# Tuning an antibody against the Rubisco small subunit

The target is the small subunit of ribulose bisphosphate carboxylase (Rubisco), the carbon-fixing enzyme, from the red alga *Cyanidioschyzon merolae*.

Target sequence: MRVTQGTFCYLPDLTDEQIRKQIQYAINQGWAVSVEYTDDPHPRNSYWEMWGLPLFDVKDPATIMFEVQECRKQFPNHYIKVLAFNSTKGIESTALSFIVNRPANEPGFVLRRIESNDRVQRYQIHSYATEKPEGSRY

The site consists mainly of a loop running from Glu49 to Val58 and a helical stretch bearing Thr63, Phe66, Glu67 and Glu70. It mixes hydrophobic and acidic side chains.

The binder is an antibody Fv, numbered sequentially along each chain. Its starting sequences are: VH: QVQLVQSGAEVKKPGASVKVSCKAFGYTFTDYVIHWVRQAPGQGLEWVGWIYPKIGKPRYAQKFQGRVTMTRDTSISTAYMELSRLRSDDTAVYYCARNLGYSSSNAIAYWGQGTMVTVSS VL: DIQMTQSPSSVSASVGDRVTIACQASQSILIYLNWYQQRPGKAPQLLIYKISTLQSGVPSRFSGSGSGTDFTLTINSLQPEDFATYYCQQGSIVTSTFGGGTKLEIK

Computed backbone of the complex, before any changes:
């Protein structure tokens, strides 16, 4: 499970219908919704780019789906996620997060066993390299 | 009452830069977007960009990308727009303006008084 | 950037007339269409947001409609204070663009 957005490798690929249902759930909770993207899916990456301003007071999931589609058009080779968070006073953590776009050529993620000194075994989430999309910042 | 008060008129030579300020009153500055919109004499409205003061992240119209910088100082509830490498066709009234609230329509409800920037040799 | 095309660029009308102003986006903008009124020497004022929602204090003779790429502002029974320039605006969460404006003049 990724620390910042839950188990990334365990989530099935959602259809747009399933994505819309997840968005409807967030809207029903009165949560604000944001769209973010990155070319680096590594769990340590806490700096996903904002697509645009968070959407507050949304009543129709079609509004969020429109932004997802526009983001997919511009960044087809990026990971794109939808976040929902309670914008009510004092609640600032992500309440829901899920992936809405994966690059076509991604090798996925594996757990790699890393042996350290004194025979302590550690595990690391390791992503295969994803191809840089056109206009990648790296 | 929501009020946006802008800095005074400026006269600049071509190639110079101008920085216009916009001080916000009557609301929580970090909760709303500040837009910058300009209007050349006798012409229509032209969107320059916006800044979201909570995180300080701007977005610019493509035409101004590379020449405009939008910043803010949250301690004094003030937004700034700096336009560099001025040309005579940058002569305009520059407005700062606040969105209505919530980003779903991004409608611009509260306007400053405007700042005339004149670029002449 | 999305381009917004207004028509006509000017219109002459009489008090009491019904006037229709069109605005076309270069691509679908969903609900992100807003309308503004600007009187000479004044800052613009928001009339309508999200295609058809009247801003507080705007008379009911103003209405907005449309979808996708094609949008319309309608003013029923023009009043003397309605002679001004009108702008459409697409205001997505990412960028914004104004139309070229429509000057409404007294006939």
């Amino acid at each position: 499970m990724r620390v910042t957005q839950g188990t990334f490798c365990y989530l099935p690929d959602l259809t747009d219908e399933q994505i819309r249902k997840q968005i409807q759930y967030a809207i029903n909770q009165g949560w604000a919704v944001s769209v973010e993207y990155t070319d680096d899916p590594h769990p340590r990456n806490s700096y996903w780019e904002m697509w645009g301003l968070p959407l507050f007071d949304v009543k129709d999931p079609a509004t969020i789906m429109f932004e997802v589609q526009e983001c997919r058009k511009q960044f087809p080779n990026h990971y794109i996620k939808v976040l929902a968070f309670n914008s009510t006073k004092g609640i600032e953590s992500t309440a829901l997060s899920f992936i809405v776009n994966r690059p076509a050529n991604e090798p996925g993620f594996v757990l790699r066993r890393i042996e350290s000194n004194d025979r302590v075994q550690r595990y690391q989430i390791h992503s295969y390299a994803t191809e840089k999309p056109e206009g990648s910042r790296y | 009452q929501v009020q946006l008060v802008q800095s005074g008129a400026e006269v600049k030579k071509p190639g110079a830069s101008v920085k216009v300020s916009c001080k916000a009153f009557g609301y929580t500055f970090t909760d709303y977007v500040i837009h910058w919109v300009r209007q050349a004499p006798g012409q229509g409205l032209e969107w320059v960009g916006w800044i979201y003061p909570k995180i300080g992240k701007p977005r610019y119209a493509q035409k101004f990308q590379g020449r405009v910088t939008m910043t803010r100082d949250t301690s004094i509830s003030t937004a700034y727009m700096e336009l560099s490498r001025l040309r005579s066709d940058d002569t305009a009234v520059y407005y700062c303006a606040r969105n209505l609230g919530y980003s779903s329509s991004n409608a611009i409800a509260y306007w400053g008084q405007g700042t005339m920037v004149t670029v002449s040799s | 950037d999305i381009q917004m095309t207004q028509s006509p660029s000017s219109v002459s009308a009489s008090v009491g007339d019904r006037v229709t102003i069109a605005c076309q986006a270069s691509q679908s903008i969903l609900i992100y269409l807003n309308w503004y009124q600007q009187r000479p020497g004044k800052a613009p004022q928001l009339l309508i947001y999200k295609i058809s929602t009247l801003q507080s204090g705007v008379p009911s003779r103003f209405s907005g409609s449309g979808s996708g790429t094609d949008f319309t502002l309608t003013i029923n029974s023009l009043q003397p204070e309605d002679f001004a320039t009108y702008y459409c605006q697409q205001g997505s969460i990412v960028t914004s663009t104004f139309g070229g404006g429509t000057k409404l003049e007294i006939k």

Every structure here is a computer prediction, and every outcome comes from comparing modelled interfaces, with nothing measured. Each candidate is made from the running best and judged against it.

## The CDR3 loops and heavy-chain CDR2

Heavy-chain Ser103 hydrogen-bonds to the backbone of target Pro54. Light-chain Ile93 rests against target Gly52, Leu53, Leu55 and Glu67, and shares a backbone hydrogen bond with Leu53. How does combining Ser103→Asp and Ile93→Pro change binding?

It erodes predicted binding. Pro93 keeps the backbone bond, but Asp103 only grazes target Phe56, and the light chain loses some packing against the helix. Neither mutation can be blamed individually.

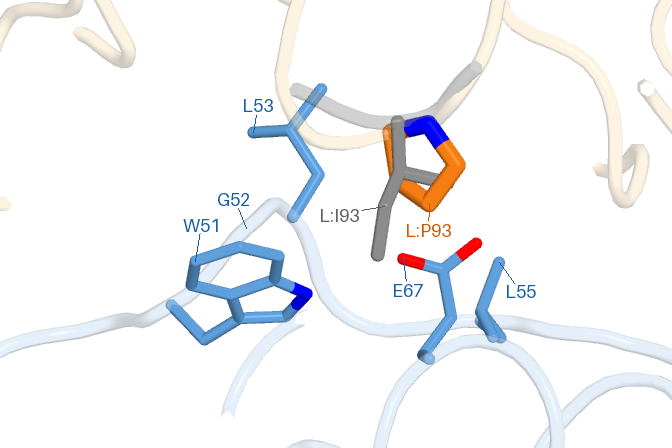
Light-chain Ile93→Pro, with the old side chain gray, the new one orange, and target residues including Leu53, Leu55 and Glu67 blue. Here and below, any dashes link polar atoms that lie close in one sampled model; some don't hold up in repeat predictions, and the text doesn't count them.

Heavy-chain Lys57 forms a salt bridge with target Glu49. Would Lys57→Glu leave the antibody binding any differently?

Yes, far more weakly in the prediction, which no longer settles on a reliable placement. Repulsion between the glutamates may contribute, but there is no trustworthy structure to check.

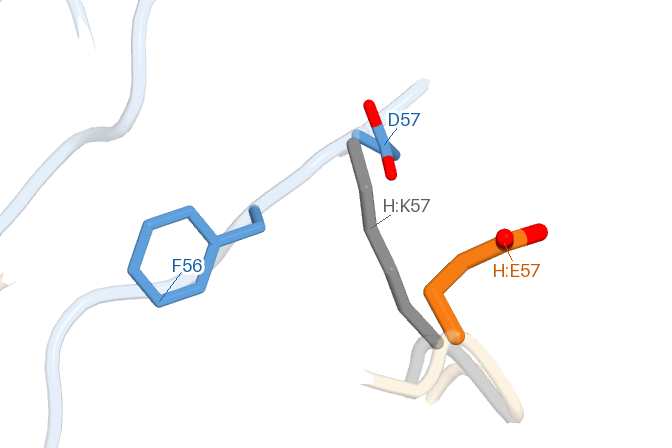
Heavy-chain Lys57→Glu with target Phe56 and Asp57, the old binder overlaid on the new pose.

Would ordering heavy-chain Lys57→Arg, which keeps the positive charge facing target Glu49, give us a better binder?

No, a far worse one is predicted, again with an uncertain placement. Charge alone is apparently not enough, and lysine's slimmer, flexible tip may matter too.

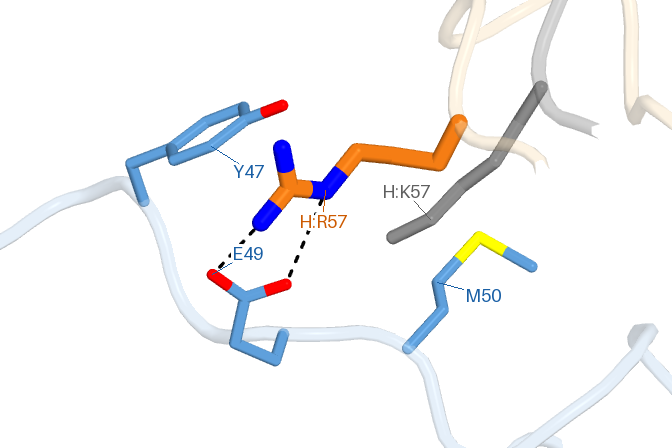
Heavy-chain Lys57→Arg with target Tyr47, Glu49 and Met50.

Heavy-chain Trp50 lies against target Leu53, and light-chain Val94 against target Trp51. What do Trp50→Met and Val94→Arg together do to binding?

They leave modelled binding about as it is, so the starting design stays. Met50 still meets Leu53, while Arg94 keeps the Trp51 packing and hydrogen-bonds to its backbone and to target Gln74. New polar contacts may only repay the cost of displacing water.

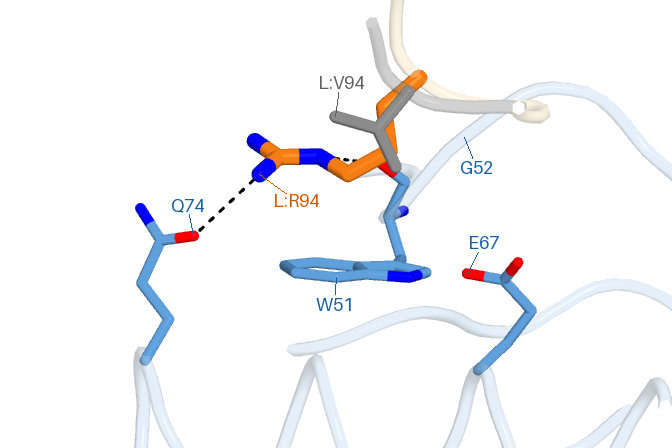
Light-chain Val94→Arg with target Trp51, Gly52, Glu67 and Gln74.

## Light-chain CDR1 and the target helix

Light-chain Leu30 leans on target Phe66. Would Leu30→Tyr make the antibody bind any differently?

Yes, it is predicted to bind more strongly, and this candidate becomes the running best. Tyr30 packs against both Phe66 and target Thr63, and hydrogen-bonds to the latter. Tyrosine probably suits this patch because its ring serves the aromatic neighbor and its hydroxyl the polar one.

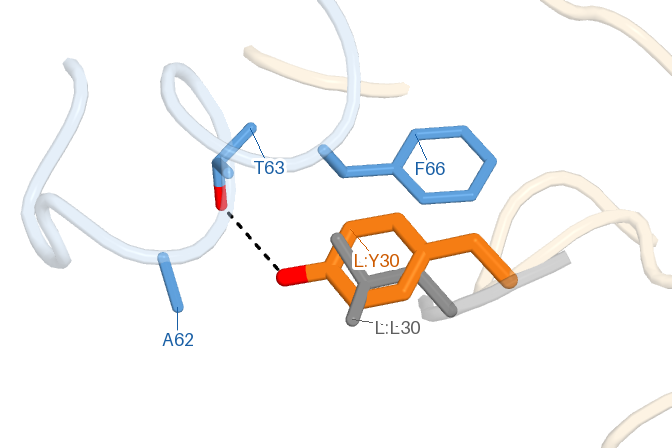
Light-chain Leu30→Tyr with target Ala62, Thr63 and Phe66.

## Along the target loop

In the updated model, heavy-chain Ser103 lies along target Phe56, Asp57 and Val58, hydrogen-bonding to the backbone there. Light-chain Ile93 still spans the loop and Glu67. Would ordering Ser103→Asp with Ile93→Met give us a better binder?

No, the computed binder is far worse. Asp103 keeps a backbone bond with Phe56 and reaches target Lys59, while Met93 extends to target Val35 and Trp51. Light-chain Tyr30 loses its bond to Thr63 and heavy-chain Tyr52 leaves Leu53, suggesting that the larger side chains disturb the wider fit.

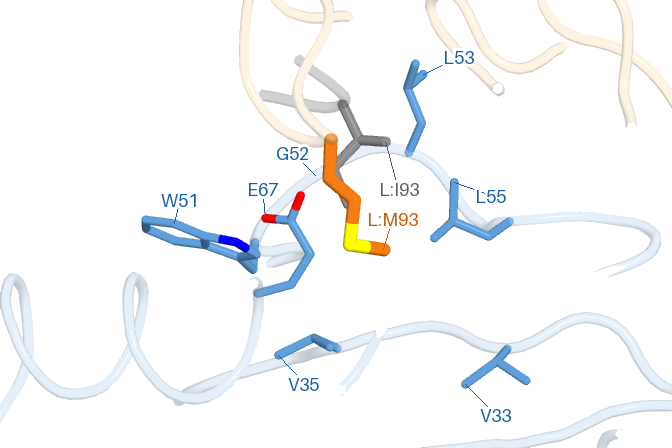
Light-chain Ile93→Met with target residues including Val35, Trp51, Leu53 and Glu67.

Heavy-chain Gly56 has no consistent target contact, and heavy-chain Tyr102 now only brushes target Phe56. How does pairing Gly56→Asp with Tyr102→Arg change binding?

It boosts predicted binding slightly, and both mutations are carried forward. Arg102 settles against Phe56, while Asp56 finds no regular partner. A positive charge near target Asp57 could help, although this pair does not isolate it.

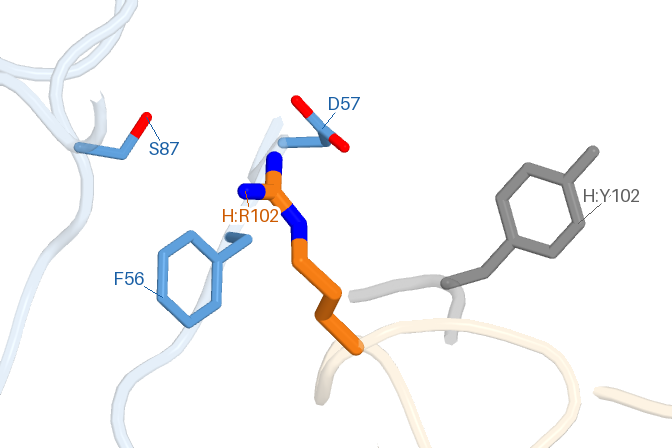
Heavy-chain Tyr102→Arg with target Phe56, Asp57 and Ser87, the old binder overlaid on the new pose.

Light-chain Ile93 retains its packing and its backbone bond to target Leu53. Would Ile93→Met alone leave the antibody binding any differently?

Yes, more weakly, according to the prediction. Met93 adds contact with target Trp51 but loses the backbone bond, and heavy-chain Trp50 and Ile55 lose their packing on the loop. The longer, unbranched side chain may keep the loop from seating as well.

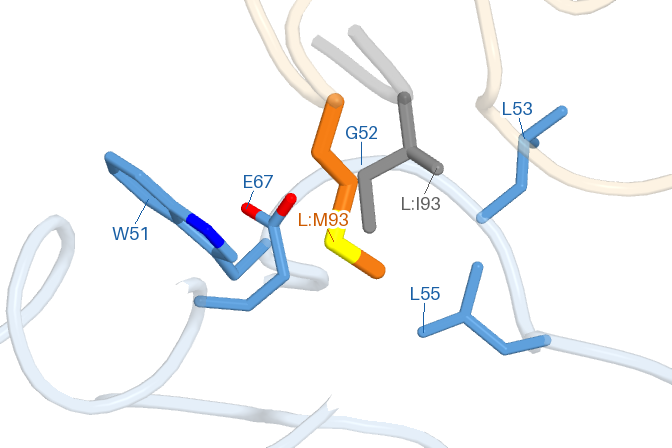
Light-chain Ile93→Met with target Trp51, Gly52, Leu53, Leu55 and Glu67.

Light-chain Ile93 and Val94 together cover target Trp51 through Leu53, plus Leu55 and Glu67. Would ordering Ile93→Pro with Val94→Thr improve on the running best?

No, a worse binder is expected. Pro93 preserves the backbone bond but stops packing against Gly52 and Leu53, while Thr94 touches Trp51 and Gly52. Reduced hydrophobic cover is a possible cause, and either mutation could contribute.

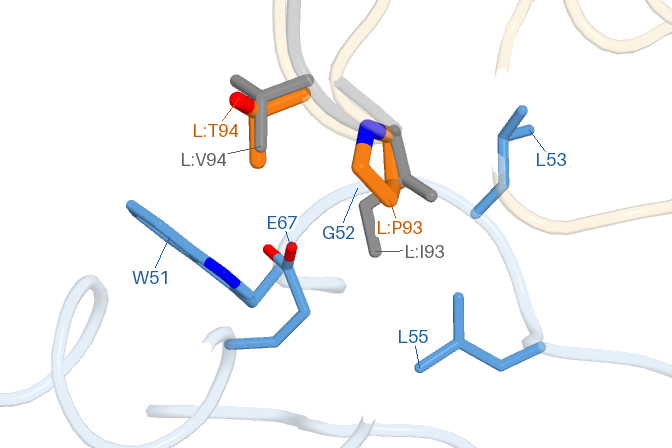
Light-chain Ile93→Pro and Val94→Thr with target Trp51, Gly52, Leu53, Leu55 and Glu67.

Heavy-chain Val33 touches target Leu53, whereas heavy-chain Pro58 has no stable target partner. What do Val33→Thr and Pro58→Thr do to binding?

Computed binding stays about as it is, and the pair is not kept. Thr33 still touches Leu53, plausibly because threonine is shaped much like valine, and Thr58 stays unengaged.

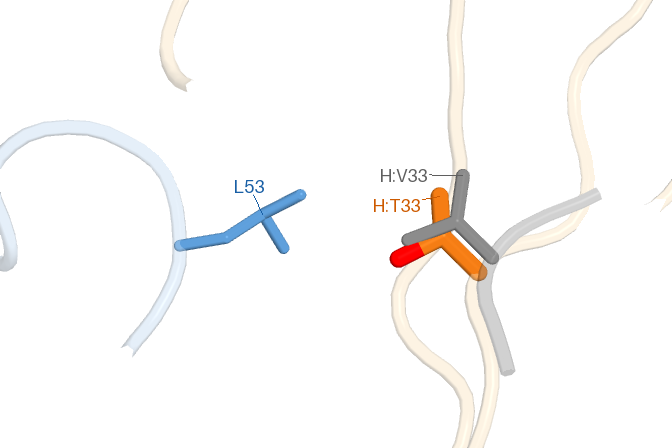
Heavy-chain Val33→Thr with target Leu53.

Heavy-chain Ser104 just skims target Phe56, and light-chain Ile93 sits against target Gly52, Leu53, Leu55 and Glu67. Would Ser104→Pro with Ile93→Pro make the antibody bind any differently?

Yes, slightly more strongly in the prediction, making this the running best. Pro104 nestles against target Leu55 and Thr63, and heavy-chain Ser103 gains a backbone bond with Phe56. Pro93 retains Leu55, Glu67 and the backbone bond to Leu53. Since the earlier Pro93 pairs fared worse, Pro104 is a tempting explanation, but neither proline is tested alone.

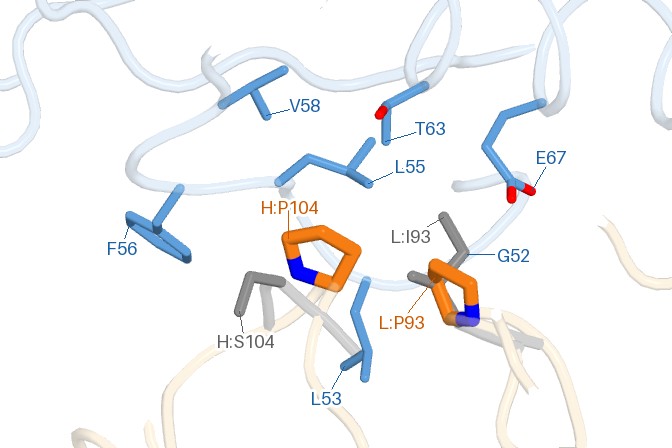
Light-chain Ile93→Pro and heavy-chain Ser104→Pro with target residues including Leu53, Leu55, Phe56 and Thr63.

## The rim and the helix face

Neither heavy-chain Lys54 nor heavy-chain Ala107 keeps up a contact with the target. Would ordering Lys54→Gly with Ala107→Gly give us a better binder?

No, the modelled binder is worse. The glycines make no lasting contact either, yet heavy-chain Arg102 loses the salt bridge it now has with target Asp57, and heavy-chain Tyr52 leaves target Pro54. Glycine's flexibility may loosen the loops that position those residues.

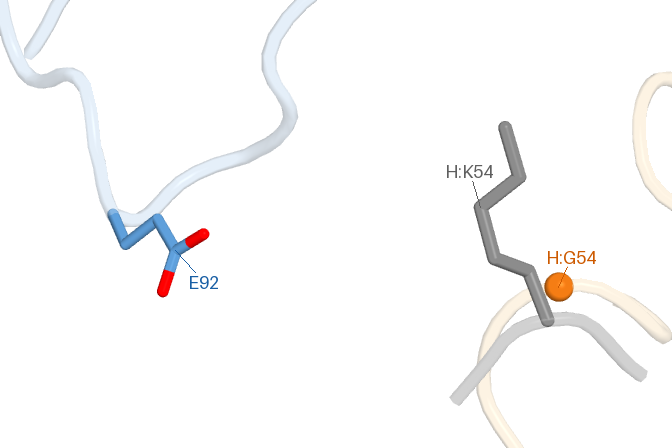
Heavy-chain Lys54→Gly with target Glu92.

Light-chain Ser28 makes only glancing contact with target Phe66. How does Ser28→Leu change binding?

It leaves predicted binding essentially unchanged, so serine stays. Leu28 hardly reaches Phe66 either, which suggests that this position is too peripheral for the extra hydrophobic surface to pay.

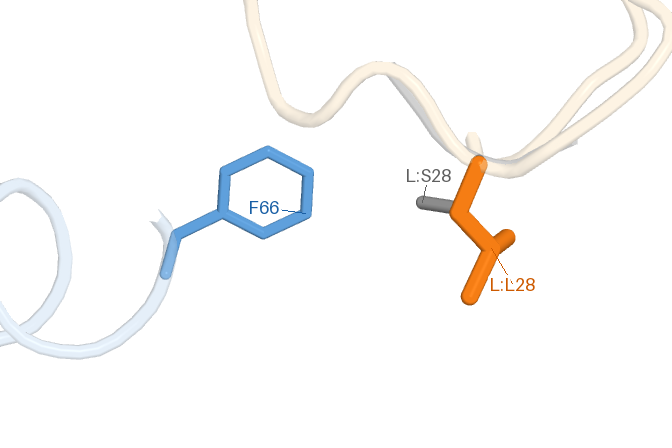
Light-chain Ser28→Leu with target Phe66.

Light-chain Tyr32 presses against target Phe66 and Glu67 and hydrogen-bonds to the latter. Would Tyr32→His, together with light-chain Ser28→Val at the edge of Phe66, leave the antibody binding any differently?

Yes, it is expected to bind far more weakly. Val28 remains marginal, His32 scarcely reaches Glu67, and heavy-chain Ser103 loses its bonds to the target backbone. Histidine may be too short to do tyrosine's job, although a contribution from Val28 cannot be excluded.

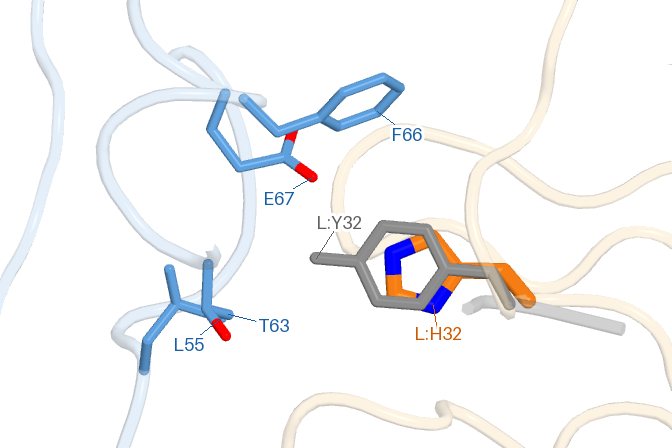
Light-chain Tyr32→His with target Leu55, Thr63, Phe66 and Glu67.

## The heavy-chain side of the loop

Heavy-chain Ser103 now touches target Leu53 and hydrogen-bonds to the backbones of Pro54 and Phe56. Would ordering Ser103→Asp alone give us a better binder?

No, an equivalent one is predicted, and serine is retained. Asp103 only grazes target Phe56 and Asp57, and the heavy-chain Arg102 salt bridge disappears. Gains elsewhere, including a salt bridge from heavy-chain Lys54 to target Glu92, may compensate.

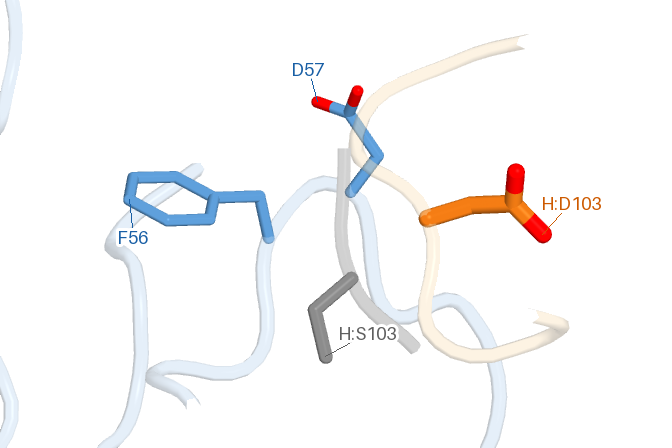
Heavy-chain Ser103→Asp with target Phe56 and Asp57, the old binder overlaid on the new pose.

What happens to binding when heavy-chain Ser103→Leu replaces that same backbone-bonding serine with a hydrophobic residue?

Modelled binding erodes. Leu103 rests on target Asp57 without serine's hydrogen bonds, and heavy-chain Val33 and Tyr52 lose contact with target Leu53 and Pro54, respectively. Leucine is probably too bulky to tuck in as closely.

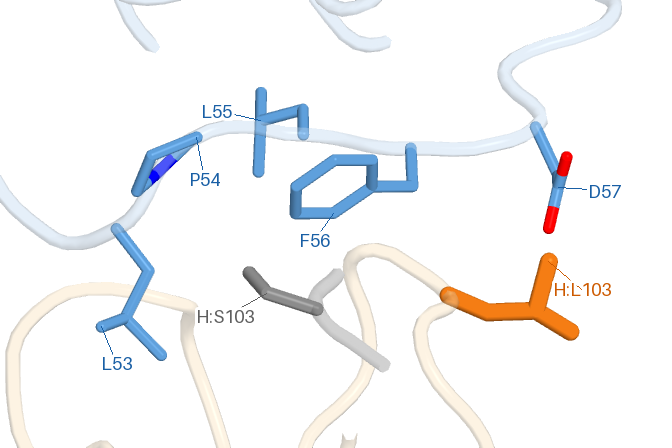
Heavy-chain Ser103→Leu with target Leu53 through Asp57.

Heavy-chain Lys57 is by now only lightly in touch with target Glu49. Would Lys57→His make the antibody bind any differently?

Yes, more weakly in the computed comparison. His57 lies against target Met50, and heavy-chain Ser103 rearranges its hold on the loop. Lysine outperforms every replacement tried, though its faint contact here does not explain why.

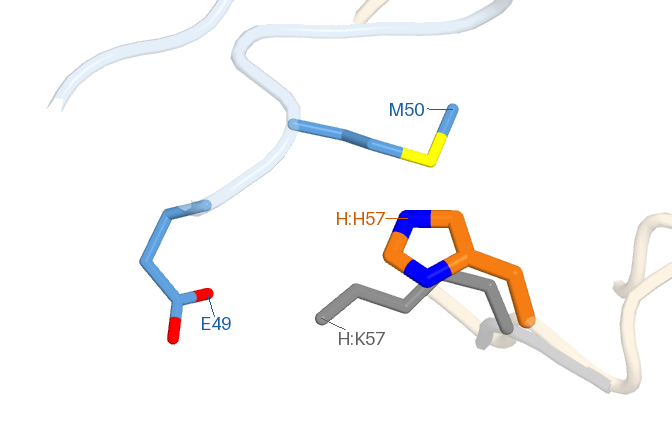
Heavy-chain Lys57→His with target Glu49 and Met50.

Would ordering heavy-chain Ser103→Asn, which offers an amide where serine bonds to target Pro54 and Phe56, give us a better binder?

No, the prediction is a worse one. Asn103 hydrogen-bonds to the Phe56 backbone but loses Pro54, and heavy-chain Pro104 parts from target Thr63. Size alone is an unlikely explanation, since the similarly sized aspartate is tolerated.

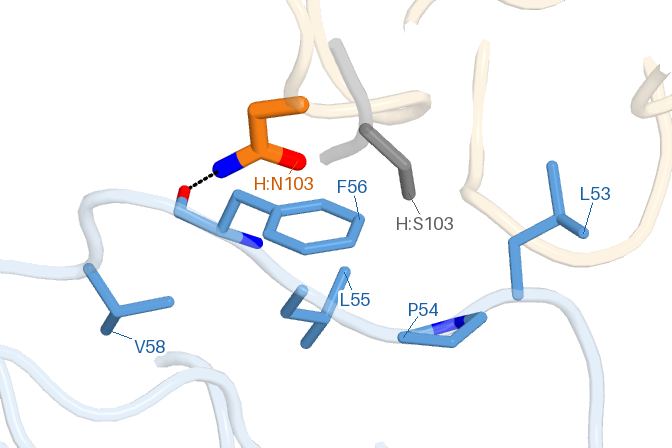
Heavy-chain Ser103→Asn with target Leu53, Pro54, Leu55, Phe56 and Val58.

## The whole interface

The overall best carries heavy-chain Gly56→Asp, Tyr102→Arg and Ser104→Pro, plus light-chain Leu30→Tyr and Ile93→Pro. It is predicted to bind far better than the starting design, with moderate confidence in the modelled interface.

Final sequences: VH: QVQLVQSGAEVKKPGASVKVSCKAFGYTFTDYVIHWVRQAPGQGLEWVGWIYPKIDKPRYAQKFQGRVTMTRDTSISTAYMELSRLRSDDTAVYYCARNLGRSPSNAIAYWGQGTMVTVSS VL: DIQMTQSPSSVSASVGDRVTIACQASQSIYIYLNWYQQRPGKAPQLLIYKISTLQSGVPSRFSGSGSGTDFTLTINSLQPEDFATYYCQQGSPVTSTFGGGTKLEIK

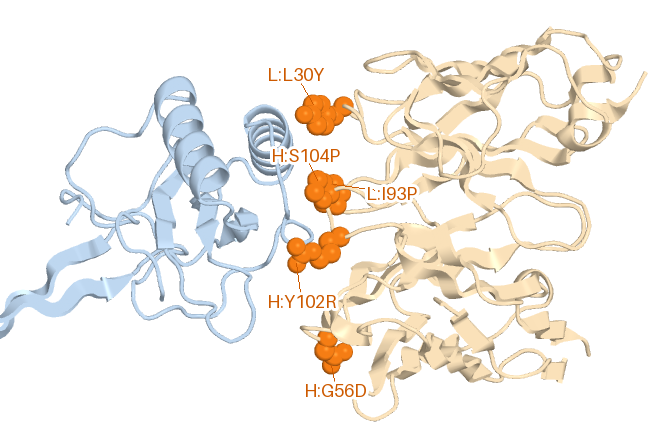
The final complex, with the target pale blue, the binder pale orange and side chains that differ from the start shown as orange spheres.

On the target helix, the predictions favor aromatic side chains that also hydrogen-bond. Light-chain Tyr30 and Tyr32 share target Phe66 while bonding to Thr63 and Glu67, respectively, and Tyr30 is the only gain traced to a single mutation. Light-chain Gln27 adds a bond to target Glu70.

On the target loop, they favor hydrophobic cover together with backbone hydrogen bonds. Heavy-chain Val33, Trp50 and Tyr52 surround target Leu53, heavy-chain Ile55 meets target Met50, and light-chain Val94 meets target Trp51. Compact residues suit the closest approach: heavy-chain Ser103 and light-chain Pro93 bond to the backbone, while heavy-chain Pro104 spans loop and helix. Heavy-chain Arg102 offers packing for target Phe56 and a countercharge for Asp57. The prolines are supported only as a pair, and Arg102 only alongside heavy-chain Asp56.

The predictions argue against replacing heavy-chain Lys57, even with arginine, and against methionine at light-chain 93 or leucine and asparagine at heavy-chain 103. Paired mutations also counsel caution about shortening light-chain Tyr32 or putting glycines at heavy-chain 54 and 107, where side chains may support the interface without steadily touching the target.